Thioredoxin, here a bacterial one, poses a mixed chemical problem at the site around its active-site cysteines: exposed nonpolar side chains lie beside loop backbone that needs hydrogen-bond partners. A binder has to accommodate both. All structures and binding effects described here are computed, not measured.

Target sequence: MNQVKPLEITDDEFSSLVLGAQGIAVVDFWAPWCGPCLTMAPVLEAFALENAGRVRVFKLDVDQNPKTAEKYDIQSIPTLVFFKDGVLAEIHVGTLSAESLRQRLAALTED

Starting design, a 69-residue minibinder: EEEEEEEEEEELEELLPAAYRMLRRMRRASGQNLTLVSAGIRRNARGRKFNMFTFEFDDGSEFVHMRRR

This is the structural model for those sequences.
């Protein structure tokens, strides 16, 4: 199943789609009122399209999904959380450039 | 002016001191310079109010910090 754009997920879907999956996943913790989060959206859309088949990109609205936000102690957004084979690899607070996203994917892919 | 407008003004006046306290805390914690971009108040889906502080690192990356009132 190749994702070509970020998939919005919920608290109930997080375990199966992110923790229970193989490969590299990036979860964007965000909210629709968050200006920097909205700036991140097109960057993530391009990243997901360019790397379809190499990375799965998800978005989780912290207002609508408090259980997962609390699990990862999300106090600032956007926060981008990277997983490899369901295991937490990195938590990054703040916006990321397209280049920074590519570099992180490359590092995780090298394993 | 109307009572609702006066209450909003008081909430906004209290917001800047809270933003400065959080700015200092985050500068100490990260060891990095931060700039306050904006501050606001929102209510979440459960009706609880939050202070929201938008900060920017020197490299231009930005985030909103959420603090319960």
């Amino acid at each position: 199943m190749n994702q070509v754009k970020p998939l919005e997920i919920t608290d109930d879907e997080f375990s199966s789609l992110v923790l229970g999956a193989q490969g590299i996943a990036v979860v964007d913790f965000w909210a629709p009122w968050c200006g920097p989060c909205l700036t991140m959206a097109p960057v993530l859309e391009a990243f997901a399209l360019e790397n379809a088949g190499r990375v799965r990109v998800f978005k989780l609205d912290v207002d609508q999904n408090p259980k997962t936000a609390e699990k990862y102690d999300i106090q600032s957004i956007p926060t981008l959380v990277f997983f490899k084979d369901g295991v937490l690899a990195e938590i990054h607070v703040g916006t990321l450039s397209a280049e920074s996203l590519r570099q992180r994917l490359a590092a995780l892919t090298e394993d | 002016e109307e009572e609702e407008e006066e209450e909003e003004e008081e909430e906004l006046e209290e917001l800047l001191p809270a933003a400065y306290r959080m700015l200092r805390r985050m500068r100490r914690a990260s060891g990095q310079n931060l700039t306050l971009v904006s501050a606001g108040i929102r209510r979440n889906a459960r009706g609880r109010k939050f202070n929201m502080f938008t900060f920017e690192f020197d490299d231009g990356s930005e985030f909103v910090h959420m603090r319960r009132r």

The binder's third strand, from Glu62 to Met66, forms backbone hydrogen bonds with target Thr95, Ile77 and Gln75. Every replacement below is in the binder and is made on the best design so far.

## Round 1

Binder Met52, on the second strand, and Val64 and Met66 all contact target Trp33. Val64 also meets target Cys34 and Pro36, and Met66 meets target Gln75, Ser76 and Ile77. True or false: p.Met52Ala, p.Val64Ala and p.Met66Phe together would outperform the starting design?

False: predicted binding falls sharply. Ala64 loses Cys34 and Pro36, although binder Thr54 picks up the proline. Phe66 keeps methionine's partners, but a rigid ring may fit them less well.

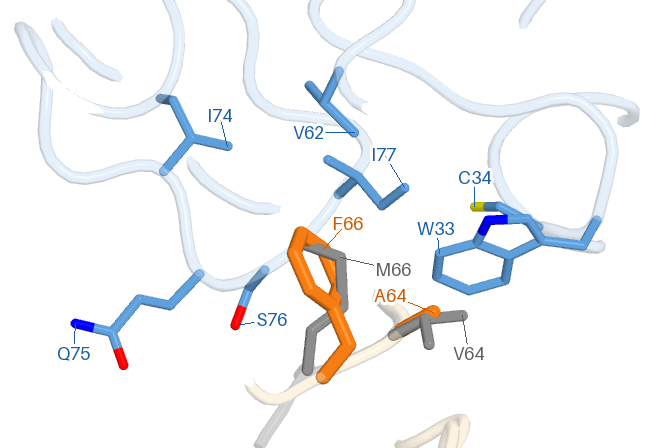
p.Met66Phe and p.Val64Ala near target Trp33, Cys34 and Ile77, with old side chains gray, new ones orange and target residues blue. The close-ups each come from a single predicted structure, whose polar contacts are dashed; some don't hold up in repeat predictions, and the text doesn't count them.

## Round 2

Binder Arg42, on the first strand, joins Met52 and Met66 against target Trp33. Would p.Arg42Lys, p.Met52Tyr and p.Met66Tyr compromise the binder's hold?

Yes, the predicted hold weakens. All three still reach Trp33, and Tyr66 trades target Ser76 for a hydrogen bond to the backbone of target Ile74. Two added rings may crowd the tryptophan.

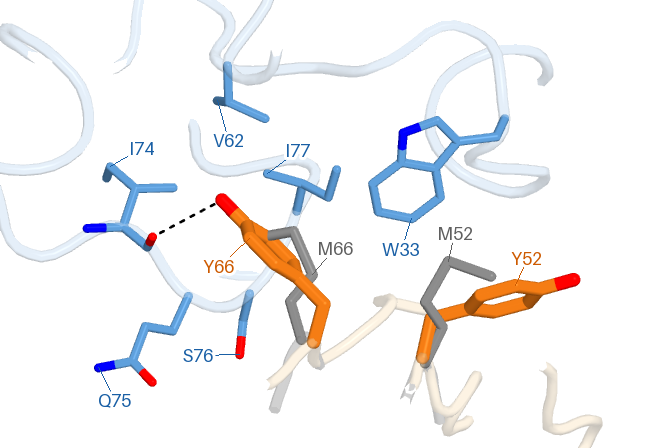
p.Met66Tyr and p.Met52Tyr near target Trp33, Ile74 and Ser76.

## Round 3

Binder Arg42 contacts target Trp33, while Glu62 and Val64 both rest on target Pro36. Which way does binding move with p.Arg42Ala, p.Glu62Met and p.Val64Glu?

Steeply downward in the prediction, with no reliable placement of the binder. Burying a charge at position 64 is one plausible cause.

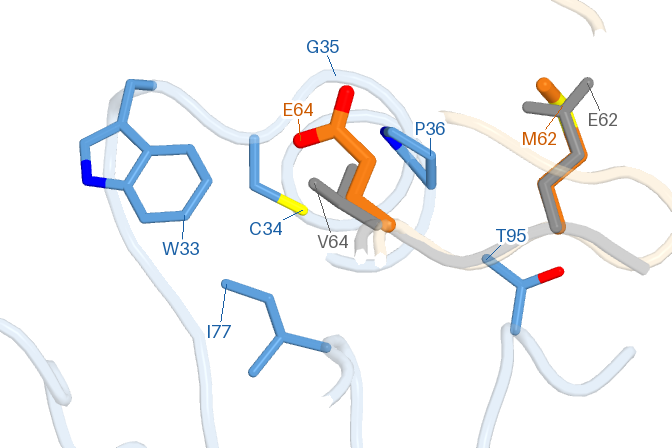
p.Val64Glu and p.Glu62Met near target Cys34, Pro36 and Thr95.

## Round 4

Binder Met26, in the helix, grazes target Ser76, loop residue Arg46 contacts target Pro66, and Val64 meets target Trp33, Cys34 and Pro36. True or false: p.Met26Leu, p.Arg46Ala and p.Val64Thr would improve on the best design so far?

False: the two are predicted to roughly tie, and the starting design stays. These side-chain contacts fade, but Thr64 keeps its backbone bond to target Ile77 and binder Thr54 gains Pro36. Threonine's valine-like branching may preserve the strand's shape.

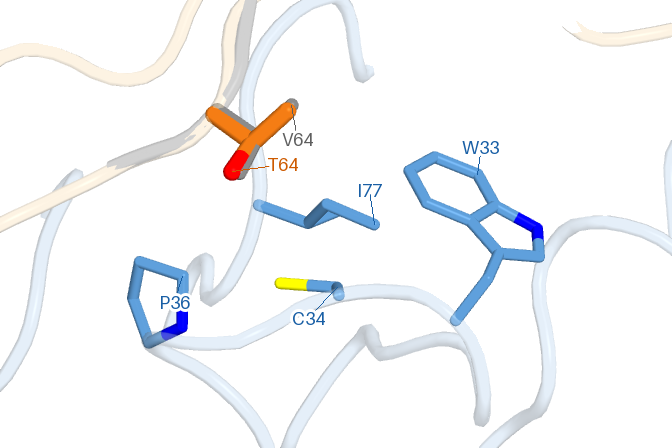
p.Val64Thr near target Trp33, Cys34, Pro36 and Ile77.

## Round 5

Binder loop residue Ala45 skims target Asp63 and Gln64. Binder Phe63 lies against target Ser76 and Val93, and His65 hydrogen-bonds to target Gln75 and Ser76. Would p.Ala45Arg, p.Phe63Gln and p.His65Asn loosen the hold?

Yes, it is expected to loosen. Arg45 reaches Asp63, Gln63 bonds to Ser76 and binder Thr54 gains target Pro36. However, Asn65 loses Gln75 and binder Val64 loses target Trp33, which may outweigh those gains.

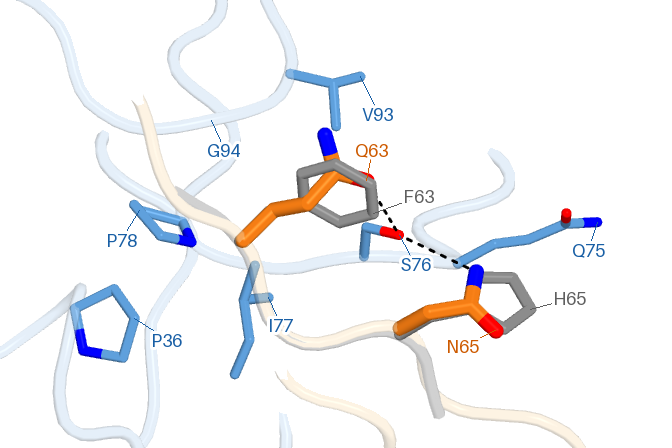
p.Phe63Gln and p.His65Asn near target Gln75, Ser76 and Val93.

## Round 6

Target Val93 is brushed by binder Phe57 and contacted by Phe63, while binder Gly60 has no steady partner. In which direction do p.Phe57Leu, p.Gly60Ala and p.Phe63Leu shift binding?

Downward: modelled binding deteriorates. Neither leucine reaches Val93, and Ala60 adds no contact. Leucine may be too small to cover this nonpolar spot.

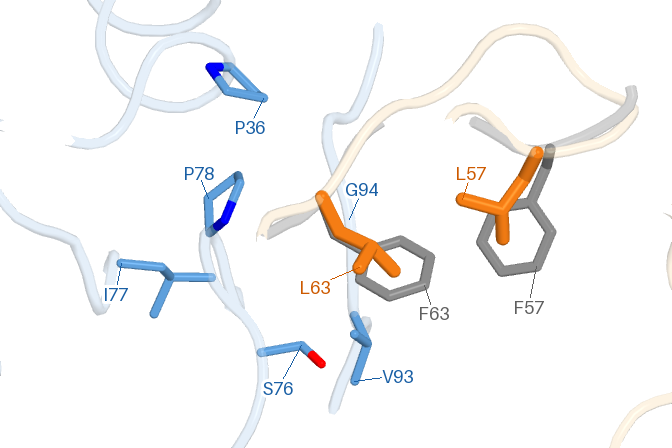
p.Phe63Leu and p.Phe57Leu near target Ser76 and Val93.

## Round 7

Binder Asn44 and Ala45 lightly touch target Asp63, Ala45 also skims target Gln64, and binder Thr54 grazes target Pro36. True or false: p.Asn44His, p.Ala45Val and p.Thr54Ile would outperform the best design so far?

False: the variant is predicted to underperform badly. The same faint contacts persist, so they do not explain the drop.

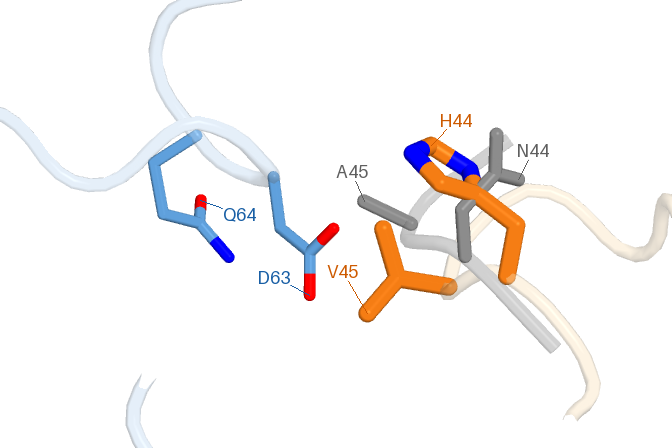
p.Ala45Val and p.Asn44His near target Asp63 and Gln64.

## Round 8

Binder Arg46, Glu62 and Phe63 contact target Pro66, Pro36 and Val93, respectively. Would p.Arg46Ile, p.Glu62Val and p.Phe63Leu compromise the hold?

Yes, according to the prediction. Val62 keeps glutamate's contacts, but Ile46 leaves Pro66 and Leu63 again misses Val93. Since Pro66 was lost without evident cost in round 4, Val93 is the likelier explanation.

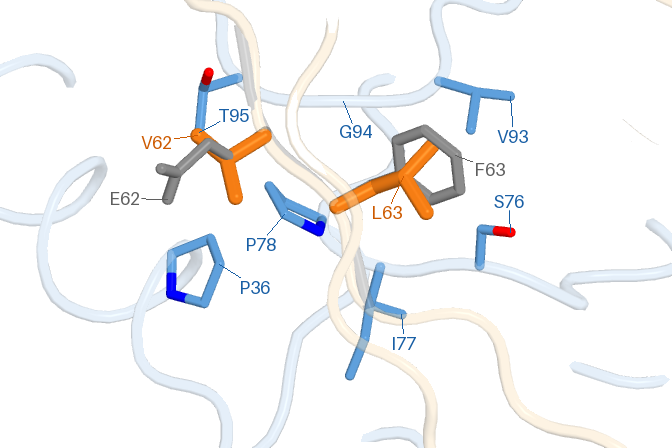
p.Phe63Leu and p.Glu62Val near target Pro36, Val93 and Thr95.

## Round 9

Binder Arg46 meets target Pro66, Glu62 bonds through its backbone to target Thr95, and His65 bonds to target Gln75 and Ser76. Which way do p.Arg46Met, p.Glu62Lys and p.His65Met move binding?

Downward: computed binding weakens. Met46 loses Pro66, Lys62 keeps the backbone bonds, and Met65 only brushes its neighbors. Methionine cannot reproduce histidine's hydrogen bonds, which probably matters here.

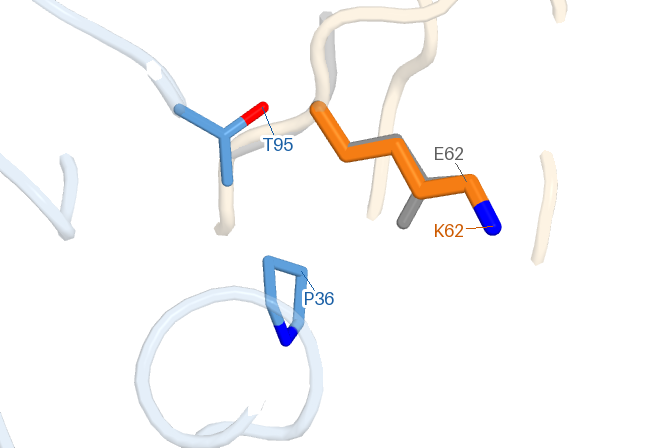
p.Glu62Lys near target Pro36 and Thr95.

## Round 10

Binder Val64 and Met66 flank target Trp33, and Arg46 contacts target Pro66. True or false: p.Arg46Lys, p.Val64Asn and p.Met66Asn would beat the best design so far?

False: predicted binding is far poorer, and no dependable complex emerges. Two polar amides probably make a poor cover for this largely nonpolar patch.

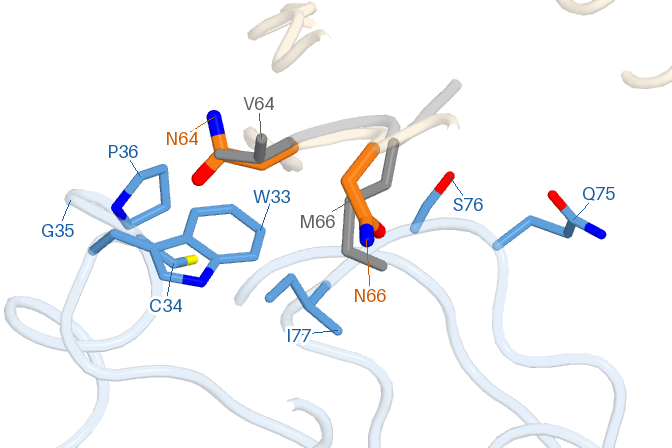
p.Val64Asn and p.Met66Asn near target Trp33, Cys34 and Ile77.

## Round 11

Binder Met26 grazes target Ser76, while Arg42 and Arg46 contact target Trp33 and Pro66, respectively. Would p.Met26Gln, p.Arg42Leu and p.Arg46Ile weaken the hold?

Yes, severely in the model, which leaves the binder's position uncertain. Positions 26 and 46 accepted other changes in round 4, so suspicion falls on losing Arg42, whose flat, charged tip can stack on aromatic rings.

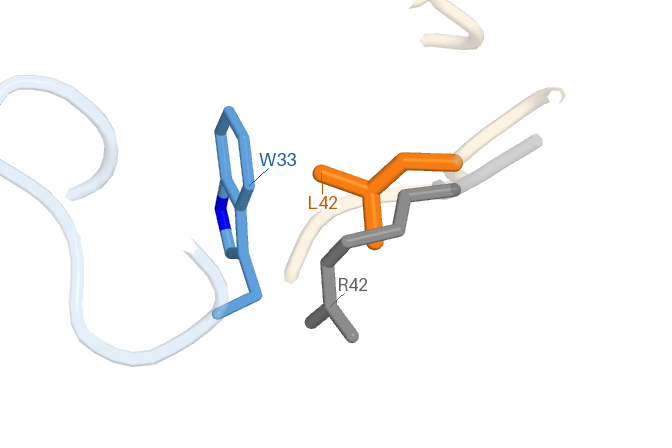
p.Arg42Leu near target Trp33.

## Round 12

Binder Glu1 has no steady partner, Ala45 skims target Asp63 and Gln64, and Glu62 contacts target Pro36 and Thr95. Which way does binding go with p.Glu1Gln, p.Ala45Leu and p.Glu62Gln?

Upward: predicted binding improves, and all three are carried forward. Leu45 now settles against Asp63 and Gln64, while positions 1 and 62 show no change in contacts. Leucine's reach may help, as may shedding two negative charges near an acidic target.

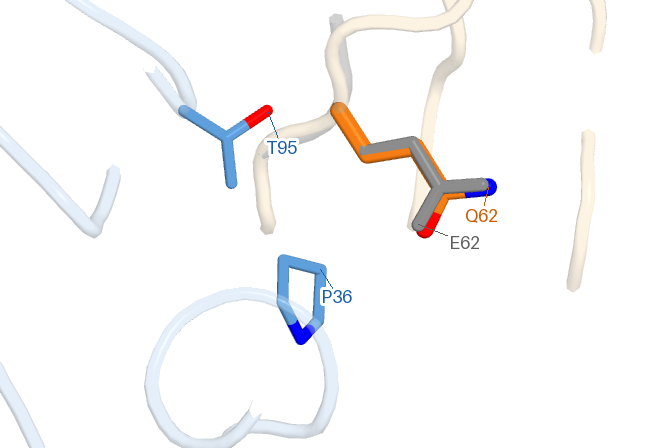
p.Glu62Gln near target Pro36 and Thr95.

## Round 13

Binder Glu2 has no steady partner, Met52 contacts target Trp33, and Ser61 grazes target Thr95. True or false: p.Glu2Ser, p.Met52Ala and p.Ser61Ala would outperform the best design so far?

True: the variant is predicted to bind better, and all three are kept. Ala52 still meets Trp33 and Ala61 still grazes Thr95, so the contacts leave the gain unexplained. The result does suggest that round 1 suffered from its changes at 64 or 66.

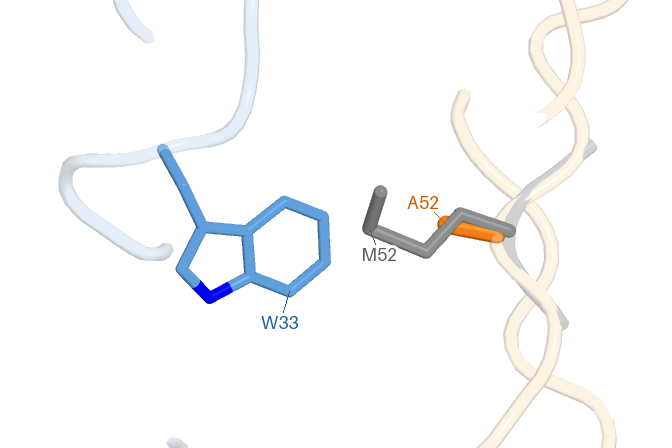
p.Met52Ala near target Trp33.

## Round 14

Binder Arg46 now only brushes target Pro66, while Val64 and Met66 contact target Trp33 and its surroundings. Would p.Arg46Ser, p.Val64Ala and p.Met66Leu compromise the hold?

Yes, the predicted loss is large. Ser46 makes no steady contact, Ala64 keeps only its backbone bond, and Leu66 loses target Ser76 and Ile77. Branched leucine may lack methionine's reach.

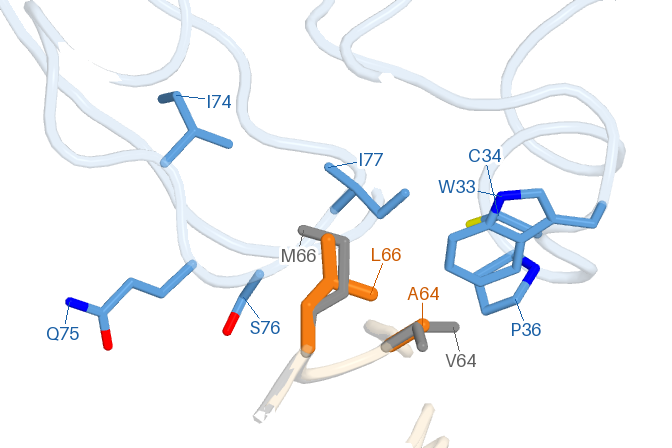
p.Val64Ala and p.Met66Leu near target Trp33, Ser76 and Ile77.

## Round 15

Binder Arg42 contacts target Trp33, Phe63 covers target Val93, and His65 bonds to target Gln75 and Ser76. In which direction do p.Arg42Ala, p.Phe63Arg and p.His65Glu shift binding?

Sharply downward in the prediction, with no trustworthy binding arrangement. Three interface side chains change character at once, so none can be singled out.

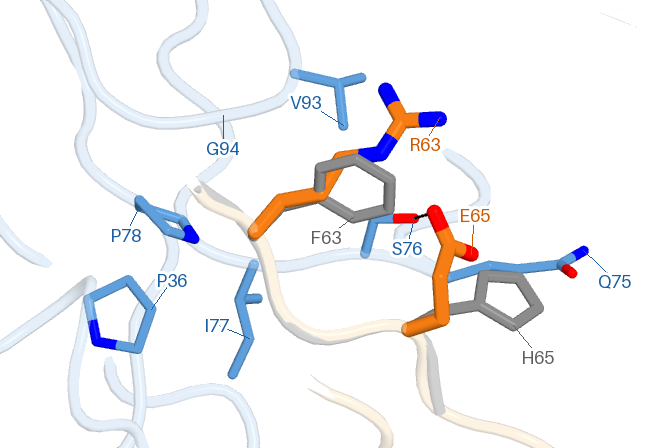
p.Phe63Arg and p.His65Glu near target Gln75, Ser76 and Val93.

## Round 16

Binder Arg42 meets target Trp33, Leu45 meets target Asp63 and Gln64, and Phe63 meets target Ser76 and Val93. True or false: p.Arg42Asp, p.Leu45His and p.Phe63Tyr would improve on the best design so far?

False: expected binding is much weaker. Tyr63 keeps its partners, and His45 bonds to the Asp63 backbone and reaches target Pro66, but leaves Gln64. Asp42 still touches Trp33 while binder Ala52 loses it. A negative charge probably suits the ring's electron-rich face poorly.

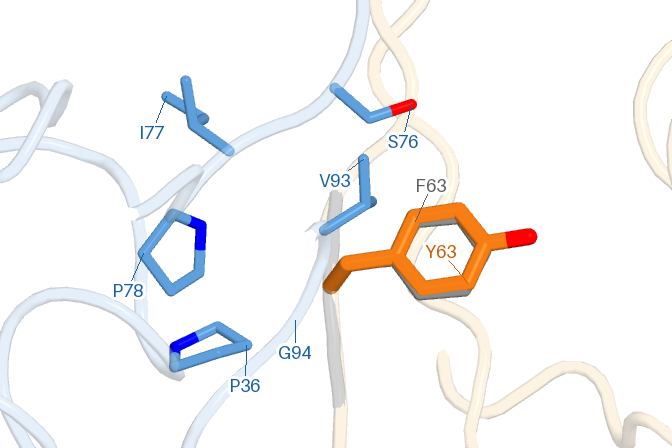
p.Phe63Tyr near target Ser76 and Val93.

## Round 17

Binder Phe50, on the second strand, and Met66 contact target Trp33, and Leu45 contacts target Asp63 and Gln64. Would p.Leu45Met, p.Phe50Ser and p.Met66Gln loosen the hold?

Yes, greatly in the prediction. Ser50 and binder Ala52 lose Trp33, Gln66 packs against Trp33 alone, Met45 only skims its partners, and binder Thr54 leaves target Pro36. The nonpolar cover around the tryptophan appears to come apart.

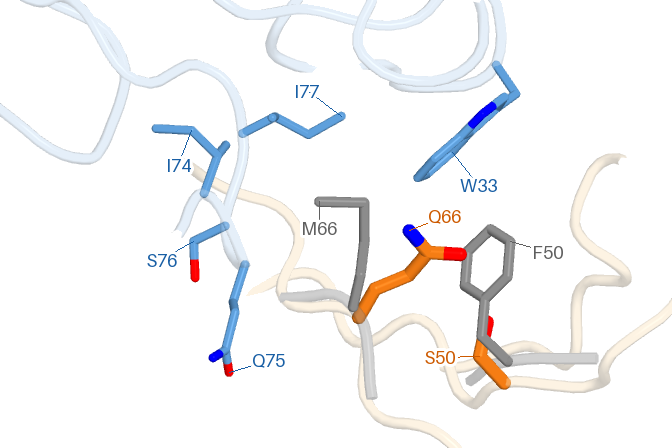
p.Met66Gln and p.Phe50Ser near target Trp33, Gln75 and Ile77.

## Round 18

Binder Ala52 and Met66 contact target Trp33, and Phe63 covers target Val93. Which way do p.Ala52Thr, p.Phe63Asn and p.Met66Asp move binding?

Far downward in the model, which finds no convincing way to seat the binder. Short polar groups at 63 and 66 probably cannot replace the lost nonpolar surface.

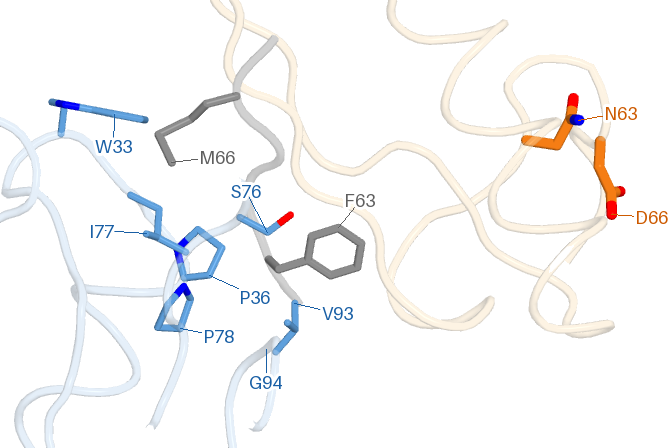
p.Phe63Asn and p.Met66Asp near target Trp33, Ile77 and Val93, with the variant laid onto the earlier design's pose.

## Round 19

Binder Arg46 brushes target Pro66, Phe63 contacts target Ser76 and Val93, and Met66 lies between target Trp33 and residues 75 to 77. True or false: p.Arg46Ile, p.Phe63Ile and p.Met66Trp would outperform the best design so far?

False: predicted binding drops steeply. Ile46 has no steady contact, Ile63 keeps its partners and Trp66 adds target Ile74, but binder Ala52 loses Trp33. The bulky new ring may disturb the fit.

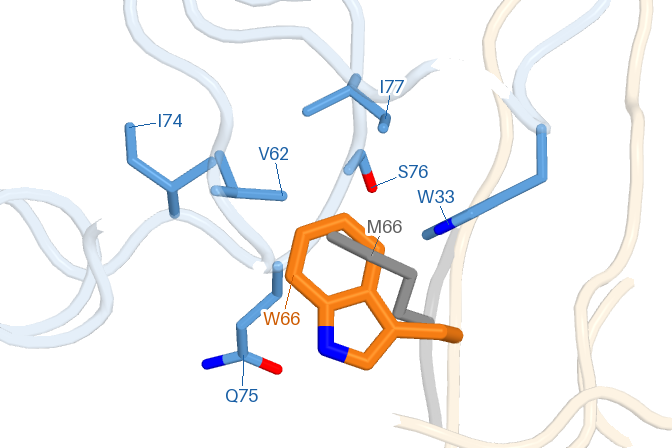
p.Met66Trp near target Trp33, Ile74 and Ile77.

## What the target wants

The best design overall comes from round 13 and carries p.Glu1Gln, p.Glu2Ser, p.Ala45Leu, p.Met52Ala, p.Ser61Ala and p.Glu62Gln. It is predicted to bind better than the start, with a confidently modelled interface.

Final design: QSEEEEEEEEELEELLPAAYRMLRRMRRASGQNLTLVSAGIRRNLRGRKFNAFTFEFDDGAQFVHMRRR

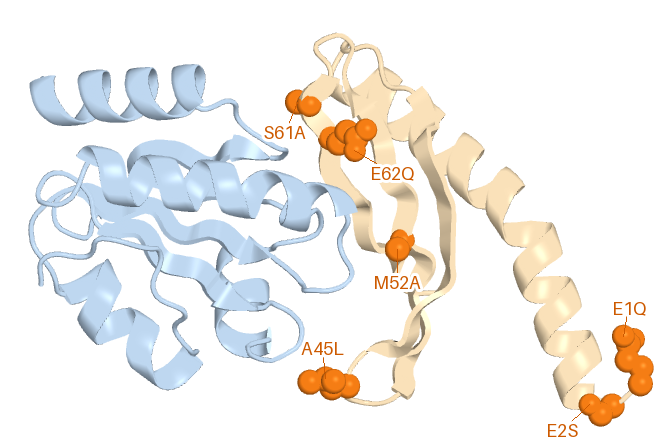
The final complex, with the target pale blue, the binder pale orange and side chains that differ from the start as orange spheres.

Because replacements always came in threes, preferences at single positions are inferences. The predictions favor a binder strand whose backbone at 62, 64 and 66 pairs with target Thr95, Ile77 and Gln75. Along it, they favor glutamine at 62, phenylalanine at 63 over target Val93, a small branched residue at 64, hydrogen-bonding histidine at 65 and flexible, nonpolar methionine at 66.

Around target Trp33, they favor binder Arg42 and Phe50, with alanine sufficient at 52. Binder Thr54 supports target Pro36, and Leu45 suits target Asp63 and Gln64, while the contact made by binder Arg46 seems dispensable.

The predictions argue against charges or amides at binder position 64, rings or polar groups at 66, and giving up Arg42, Phe63 or His65, even when the new side chain adds a contact.